# Side-chain swaps in a minibinder against a HEPN domain-containing protein

An arginine on a loop stands out at the edge of an otherwise largely acidic, helical site on the target, a HEPN domain-containing protein from a Chloroflexota bacterium. All structures and outcomes described here are computational predictions, plausible but not verified by experiment.

Target sequence: MALDPIELIELAERLLANSRRDESSCRTAINRFYYACHLTARDQRYGLDAKNHQGRRPSHQAILRVVREQAGSDLARDLEDLKRMREVADYVLNSDHPEIRAVFTRATAANWSELAGEAAALARDLLPSLQAISAAQPQDA

Starting binder, 92 residues: MKSKREIFREGEIRREYRFLAQVVREIARAHGVDTGELAFMYVLYPSLEGQLEFFARWLRRLFREVPEAERELREIVEKDPKLARRYRELMR

In silico complex, binder last:
């Protein structure tokens, strides 16, 4: 009954394919790419209730730590890169802001369309490994 | 269904091709070549095979239009055995 995270990725890809790759469509797609990955890792580790041992929703940083521990530093870095892309896409409306430029430089992206392409690549690279994340054993503190 | 080991190996291969594509985009952009189609191949071609077919075609066009790009790319990939392997397999 749970939403398959590949459906979020495919929706974002359809949005990009059917738009003129305008900035708002690219920003929206990047959001969907990140959350497909983040929510997959979260739910694989903590179950569909998405609550840690304290009954609280884990932070985005906590999920990055889970990925680093179980899938390695390269995959955690990829997810962190995608997270930073989503942060600027969601919250930095001024497209000339230096924070956006830094994200574009790291992704080797010349514009929002290329950044969205990098986000798609990251999401598809990440998703199968994130789906392999295991829930913690009760005594593995 | 693929094992964890197969999944991680495929992820490493995809990451290596992604790094190669980034190097290619930097070279192409330095020569004034539009990189938008290459950057967007991940959206247009969901399978690795389709992406690599497009990448190889795009790269052959780049080398025809900007012959210096082939030498520049070769110099960079020769320093990294993983990238050199991906490049040889891409251009086979």
């Amino acid at each position: 009954m749970a939403l398959d995270p590949i459906e979020l990725i495919e929706l974002a890809e359809r949005l990009l394919a059917n738009s003129r790759r305008d900035e708002s469509s690219c920003r929206t797609a990047i959001n969907r790419f990140y959350y497909a990955c983040h929510l997959t890792a979260r739910d694989q580790r903590y179950g569909l209730d998405a609550k840690n041992h304290q009954g609280r929703r884990p932070s985005h940083q906590a999920i990055l730590r889970v990925v680093r521990e179980q899938a390695g530093s390269d995959l955690a870095r990829d997810l962190e890169d995608l997270k930073r892309m989503r942060e600027v896409a969601d919250y930095v409306l001024n497209s000339d802001h230096p924070e956006i430029r830094a994200v574009f430089t790291r992704a080797t992206a010349a514009n929002w369309s290329e950044l969205a392409g990098e986000a798609a690549a990251l999401a598809r690279d990440l998703l199968p490994s994130l789906q392999a994340i295991s829930a913690a054993q009760p005594q593995d503190a | 269904m693929k094992s964890k080991r197969e999944i991680f190996r495929e992820g490493e291969i995809r990451r290596e091709y992604r790094f190669l594509a980034q190097v290619v985009r930097e070279i192409a952009r330095a020569h004034g070549v539009d990189t938008g189609e290459l950057a967007f191949m991940y959206v247009l071609y969901p399978s690795l095979e389709g992406q690599l077919e497009f990448f190889a075609r795009w790269l052959r066009r780049l080398f025809r239009e900007v012959p210096e790009a082939e030498r520049e790319l070769r110099e960079i990939v020769e320093k990294d055995p993983k990238l050199a392997r991906r490049y040889r397999e891409l251009m086979r």

The binder's first helix runs past target Asp74, Asp78, Glu118 and Asp125. Its second helix faces target Glu13, Leu16, Glu114 and the loop arginine, Arg21. Each variant is made from, and compared with, the best design so far. Swaps always refer to binder residues.

## 1. Gln22→Lys and Glu26→Lys

Together, these two swaps in the first helix are expected to help. Gln22 hydrogen-bonds to target Glu118 and rests against Thr108, whereas Lys22 forms a salt bridge with Glu118 and also reaches Ala107. Position 26 leans on target Thr108 with either side chain, and binder Arg29 now does so too.

Added positive charge plausibly suits this acidic surface, although neither swap can be credited separately. Both are carried forward.

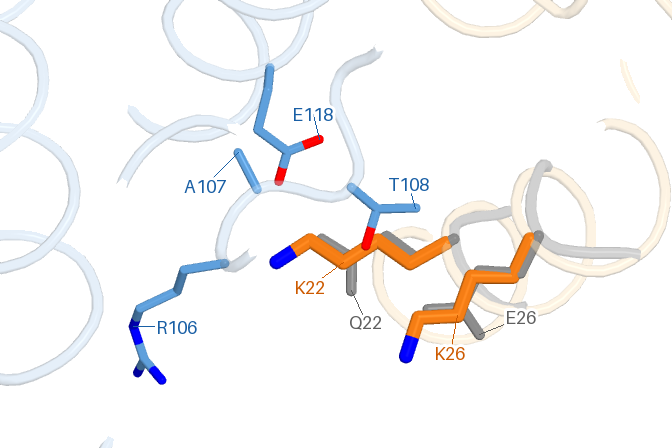
Gln22→Lys and Glu26→Lys beside target Ala107, Thr108 and Glu118, with old side chains in gray, new ones in orange and target residues in blue. Only one of the repeated predictions is pictured each time, with dashes for its possible hydrogen bonds; the text follows the consensus of the predictions, so the two can differ.

## 2. Phe40→Asp

With Phe40→Asp in the second helix, the variant is superior by the score. The phenylalanine lies against target Leu16 and Arg21; the aspartate gives up Leu16 and forms a salt bridge with Arg21. Binder Asp34 also no longer sits near the like charge of target Glu114.

A bulky aromatic ring may be a poor match for this polar edge, though the gain need not come from the salt bridge itself. Asp40 is kept.

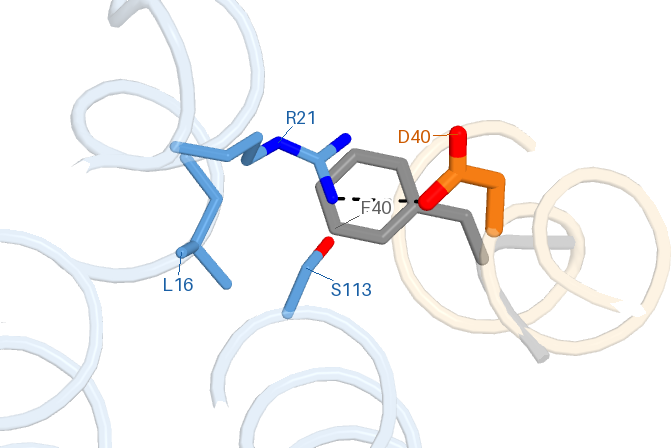
Phe40→Asp with target Leu16, Arg21 and Ser113.

## 3. Arg25→Met

Arg25→Met is expected to hurt considerably. From the first helix, the arginine hydrogen-bonds to the backbone of target Ala107 and Thr108 and pairs with Glu118. Methionine merely grazes Thr108, and farther away binder Lys4 loses its hydrogen bond to target Ala132.

Methionine has length but no charge or side-chain hydrogen-bond donors, which probably explains the loss. Arg25 stays.

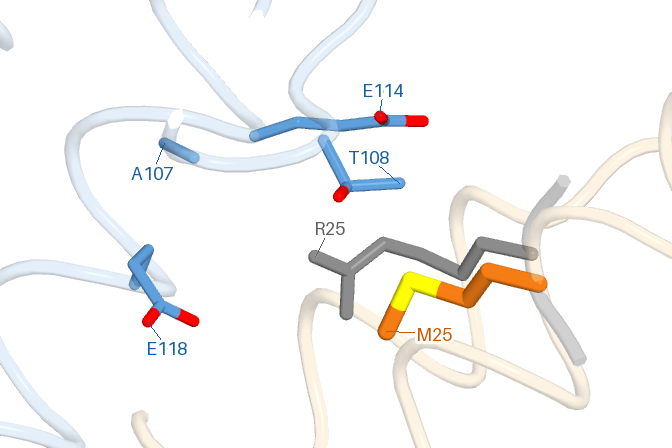
Arg25→Met with target Ala107, Thr108, Glu114 and Glu118.

## 4. Val43→Pro

Proline in place of Val43 gives a markedly inferior variant by the score. Valine sits against target Glu13 and Leu16, while proline only brushes Glu13 and Arg21. Binder Gly36 loses its backbone hydrogen bond to target Glu114, and binder Tyr42 loses touch with target Gly117.

Proline lacks the amide hydrogen that a helix uses, so it may distort the second helix as well as weaken local packing. The valine is retained.

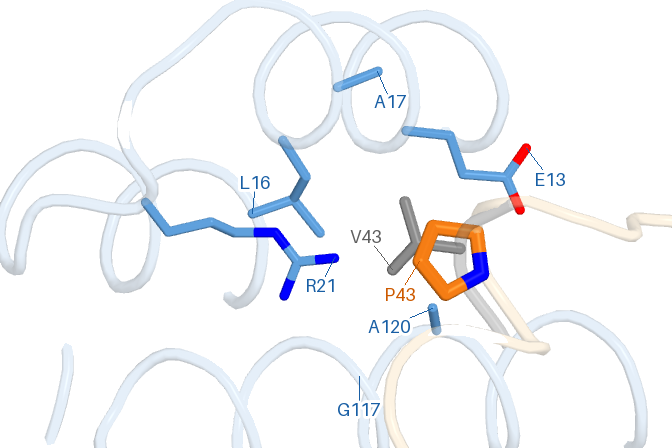
Val43→Pro among target Glu13, Leu16, Ala17, Arg21 and Ala120.

## 5. Asp40→Met

Asp40→Met leaves the score essentially unchanged. The salt bridge to target Arg21 gives way to packing against the same residue. Binder Arg25 gains a salt bridge to target Glu114, while binder Tyr42 loses contact with target Gly117.

Position 40 therefore seems not to require a charge, and the earlier gain may owe as much to removing phenylalanine as to adding aspartate. The best design so far keeps Asp40.

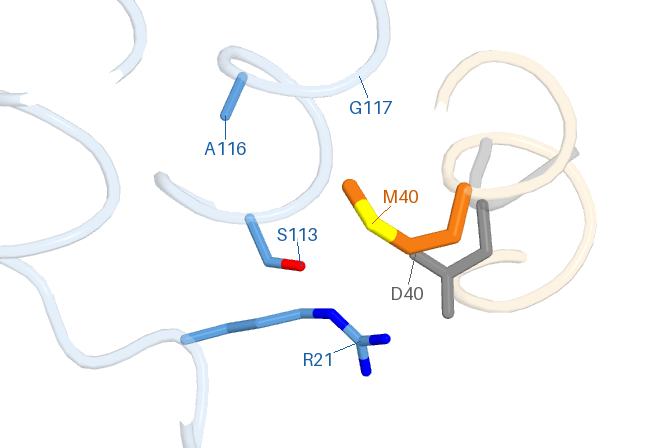
Asp40→Met with target Arg21, Ser113, Ala116 and Gly117.

## 6. Lys4→Arg and Lys22→Glu

By the score, this pair of first-helix swaps is far inferior. Lys4 lies against target Ala132 and hydrogen-bonds to its backbone, whereas Arg4 bonds to Gln70 instead. Glu22 replaces the salt bridge to target Glu118 with two negative charges close together, and the packing against Ala107 and Thr108 disappears.

Repulsion is a likely contributor, but the change at position 4 may matter as well. Neither swap is adopted.

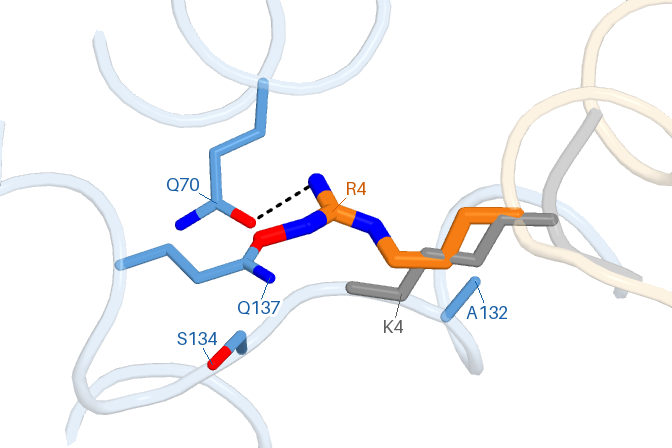
Lys4→Arg with target Gln70, Ala132 and Ser134.

## 7. Arg14→Asp

Reversing the charge with Arg14→Asp is expected to hurt severely. In the best design so far, this first-helix arginine lies against target Asp125 and forms a salt bridge with it. The variant cannot be placed reliably on the target, so its contacts are unknown.

An aspartate here would presumably turn attraction to Asp125 into repulsion. Arg14 remains.

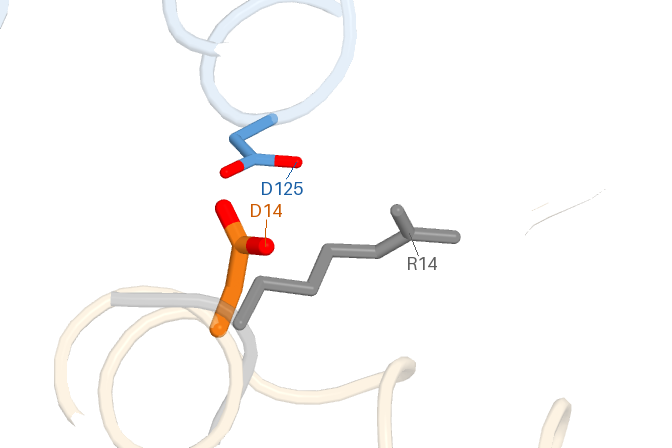
Arg14→Asp near target Asp125, with the variant laid onto the earlier design's pose.

## 8. Ile7→Tyr, Arg25→Gly and Val43→Ser

This combination, spanning both helices, is greatly inferior by the score and yields no dependable model of the complex. Beforehand, Ile7 rests on target Pro128 and Ser129, Arg25 engages Ala107, Thr108 and Glu118, and Val43 meets Glu13 and Leu16.

Tyrosine adds bulk, glycine removes a side chain and tends to loosen helices, and serine offers less nonpolar surface. The loss of Arg25 is suspect given variant 3, but the effects cannot be separated. All three swaps are dropped.

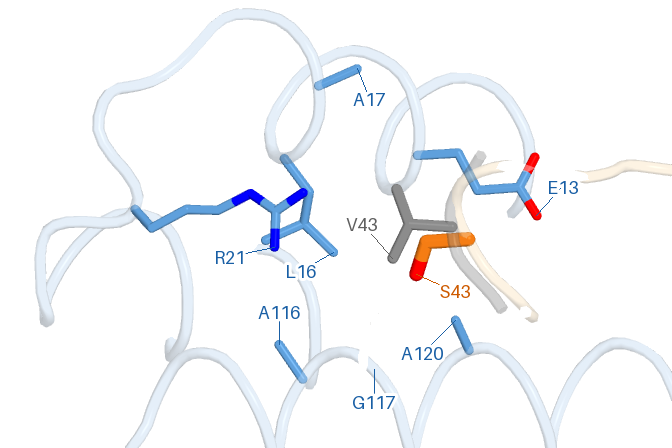
Val43→Ser near target Glu13, Leu16 and Ala17, with the variant laid onto the earlier design's pose.

## 9. Arg18→Ala

Trimming Arg18 to alanine is expected to hurt a great deal. This first-helix arginine forms salt bridges with target Asp78, Glu118 and Asp125 while lying across Ala121 and Leu122. Without it, the model finds no trustworthy binding arrangement.

A methyl group can neither reach nor neutralize those carboxylates, which suggests that Arg18 is a central anchor. It stays in place.

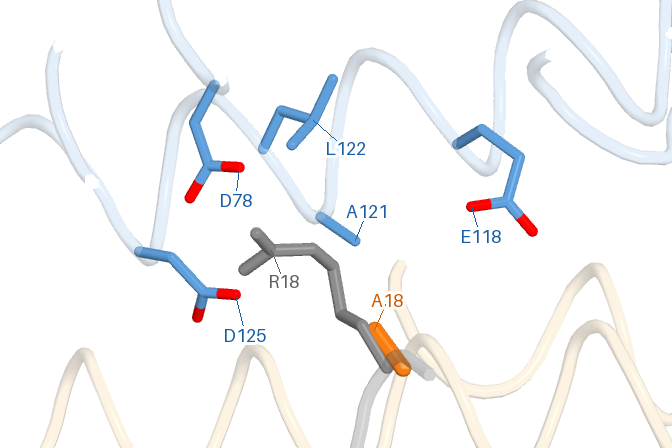
Arg18→Ala with target Asp78, Glu118, Ala121, Leu122 and Asp125.

## 10. Gly11→Ala, Asp40→Met and Leu44→Glu

The variant carrying these three swaps is superior by the score. Neither Gly11 in the first helix nor Leu44 in the second has a persistent target contact. Ala11 now lightly touches target Leu75, Asp125 and Ser129, and Glu44 forms a salt bridge with Arg21. Met40 gives up the aspartate's salt bridge and lies against target Arg21 and Ser113, while binder Lys26 leaves target Thr108.

Target Arg21 thus has both a packing partner and a charge partner, and alanine may steady the first helix. Asp40→Met makes little difference alone, so the gain probably involves the other swaps or their combination with it. All three are carried forward.

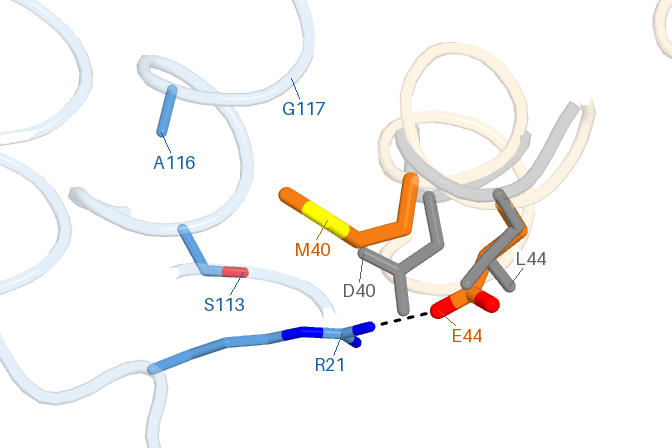
Asp40→Met and Leu44→Glu with target Arg21 and Ser113.

## 11. Phe8→Trp, Arg18→Lys and Arg25→Leu

These first-helix swaps are together expected to hurt badly, and the modelled binder has no well-defined position. In the best design so far, Phe8 sits against target Ala71 and Ser129, Arg18 bridges Asp78 and Asp125, and Arg25 holds the Ala107–Thr108 backbone and Glu118.

Tryptophan may be too large, lysine keeps the charge but offers fewer hydrogen bonds, and leucine has no polar group. No single cause is isolated, and none of the swaps is kept.

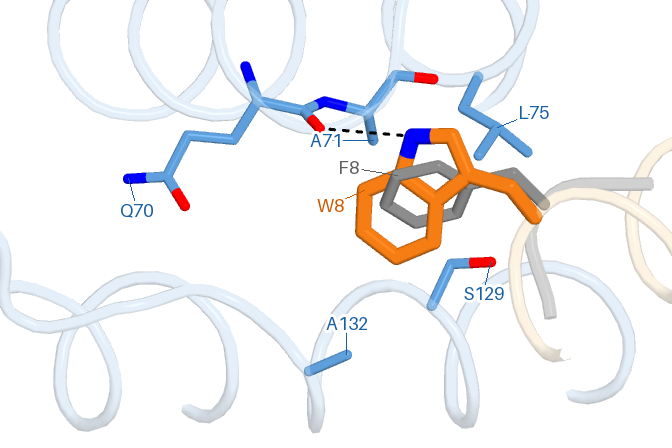
Phe8→Trp with target Gln70, Ala71, Leu75, Ser129 and Ala132.

## 12. Lys4→Leu, Phe8→Leu and Arg15→Asn

The score marks this set of first-helix swaps as much inferior. Leu4 loses the backbone hydrogen bond to target Ala132, and Leu8 only skims Ala71, Leu75 and Ser129, in place of the phenylalanine's firmer packing. Asn15 lacks the arginine's salt bridges to target Asp74 and Asp78. Binder Arg18 also stops packing against target Ala121 and Asp125.

Shorter side chains and two lost charges appear to loosen this whole stretch, with no one swap clearly responsible. The variant is set aside.

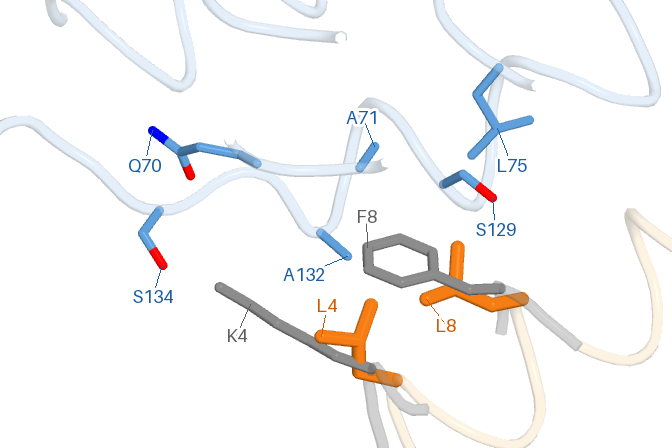
Phe8→Leu and Lys4→Leu with target Ala71, Leu75, Ser129 and Ala132.

## 13. Arg14→Lys and Arg15→Leu

Replacing these neighboring arginines with lysine and leucine is expected to hurt. Lys14 still lies against target Asp125 but forms no salt bridge. Leu15 likewise stays against target Asp74 while losing the bridges to Asp74 and Asp78. Binder Arg29 also loses its hydrogen bond to the backbone of target Thr108.

Packing alone seems a poor substitute for charge pairing here, although the two swaps are not tested apart. Both arginines are retained.

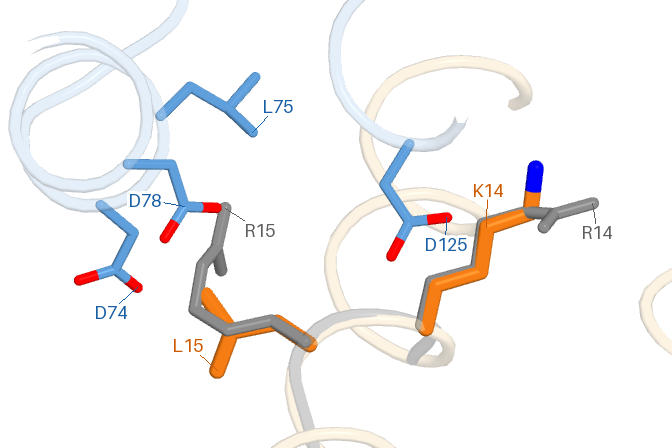
Arg15→Leu and Arg14→Lys with target Asp74, Leu75, Asp78 and Asp125.

## 14. Arg25→His, Arg29→Met and Thr35→Asp

Taken together, these swaps make the design substantially inferior by the score. His25 leaves target Ala107, Thr108 and Glu118 to hydrogen-bond with Glu114. Arg29 bonds to the backbone of target Thr108, rests on Ala110 and pairs with Glu114, whereas Met29 only grazes Glu114. In the loop between the helices, Asp35 loses the threonine's hydrogen bond to Glu114 and finds no lasting partner.

The combination probably dismantles the polar network around this target loop while adding negative charge near an acidic surface. It is not carried forward.

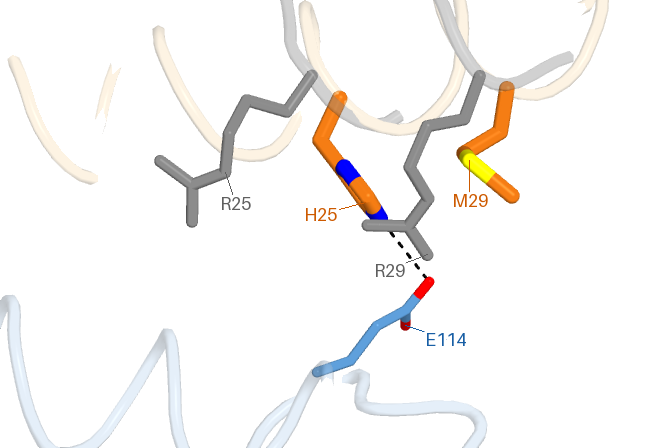
Arg25→His and Arg29→Met near target Glu114, with the old binder laid onto the new pose.

## 15. Tyr42→Ile

On its own, Tyr42→Ile in the second helix is expected to hurt sharply. Tyrosine lies over target Gly117 and Ala121, while isoleucine contacts Ala120, Ala121 and Arg124. Elsewhere, binder Arg14 loses its salt bridge to target Asp125, binder Val43 leaves target Glu13, and binder Asp34 comes near the like charge of target Glu114.

A flat ring may fit over these small residues better than a branched side chain, and the scattered changes suggest that the binder shifts. Tyr42 is kept.

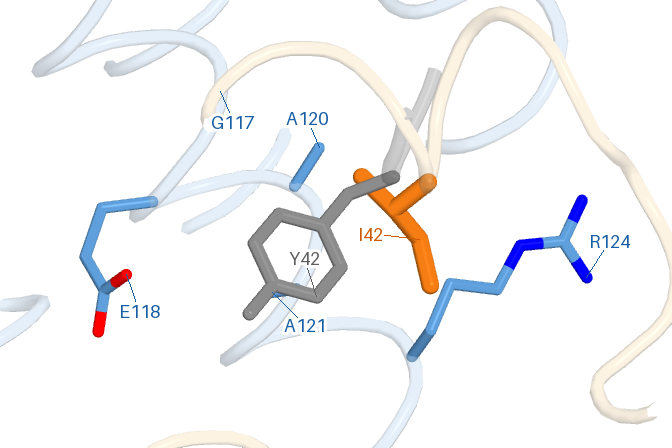
Tyr42→Ile with target Gly117, Ala120, Ala121 and Arg124.

## 16. Gly36→Lys and Met40→Glu

By the score, these two second-helix swaps give an inferior variant. Gly36 hydrogen-bonds through its backbone to target Glu114, whereas Lys36 loses that bond and makes only glancing contact with Ser113 and Glu114. Glu40 keeps the methionine's packing against target Arg21, adds a salt bridge to it and hydrogen-bonds to Ser113.

The contacts at position 40 do not explain the decline. A side chain at position 36 may obstruct the backbone's close approach, but this is not isolated. Neither swap is kept.

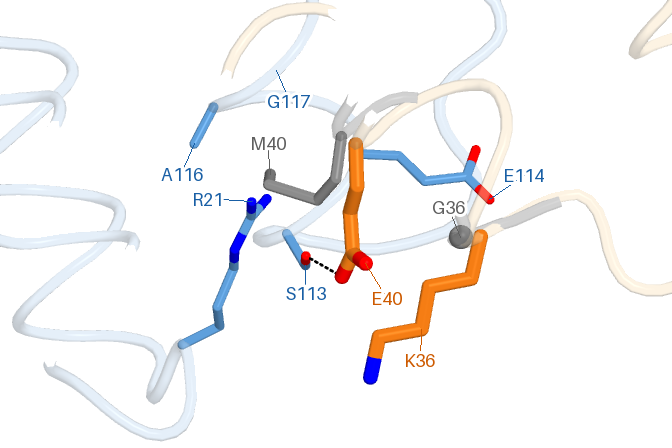
Met40→Glu and Gly36→Lys with target Arg21, Ser113 and Glu114.

## What the predictions favor

The best design overall is variant 10, which differs from the start by Gly11→Ala, Gln22→Lys, Glu26→Lys, Phe40→Met and Leu44→Glu. It is far superior to the starting binder by the score, and its interface is modelled with confidence.

Final binder: MKSKREIFREAEIRREYRFLAKVVRKIARAHGVDTGELAMMYVEYPSLEGQLEFFARWLRRLFREVPEAERELREIVEKDPKLARRYRELMR

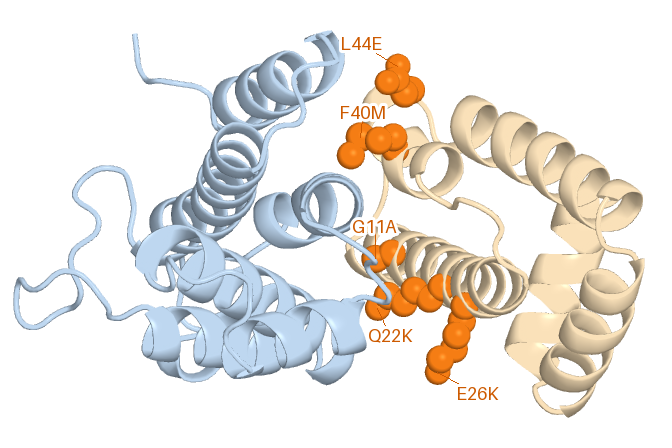
The final complex, with the target in pale blue, the binder in pale orange and side chains that differ from the start as orange spheres.

Above all, the predictions favor long, positively charged side chains along the binder's first helix. Single swaps support Arg14 at target Asp125, Arg18 between target Asp78 and Asp125, and Arg25 at target Glu118 and the Ala107–Thr108 backbone. Combined swaps give less direct support to binder Lys4, Arg15, Lys22 and Arg29, and to the packing of binder Ile7 and Phe8 near target Ser129.

On the second helix, they favor Tyr42 over target Gly117 and Ala121, Val43 against target Glu13 and Leu16 and, more tentatively, glycine at position 36 beside target Glu114. Binder position 40 accepts aspartate or methionine, and the best design pairs Met40 with Glu44 around target Arg21.

The changes to avoid are shortening or neutralizing the anchoring arginines, facing the target's carboxylates with acidic residues, replacing the Tyr42 ring with a branched side chain, and putting proline at binder position 43.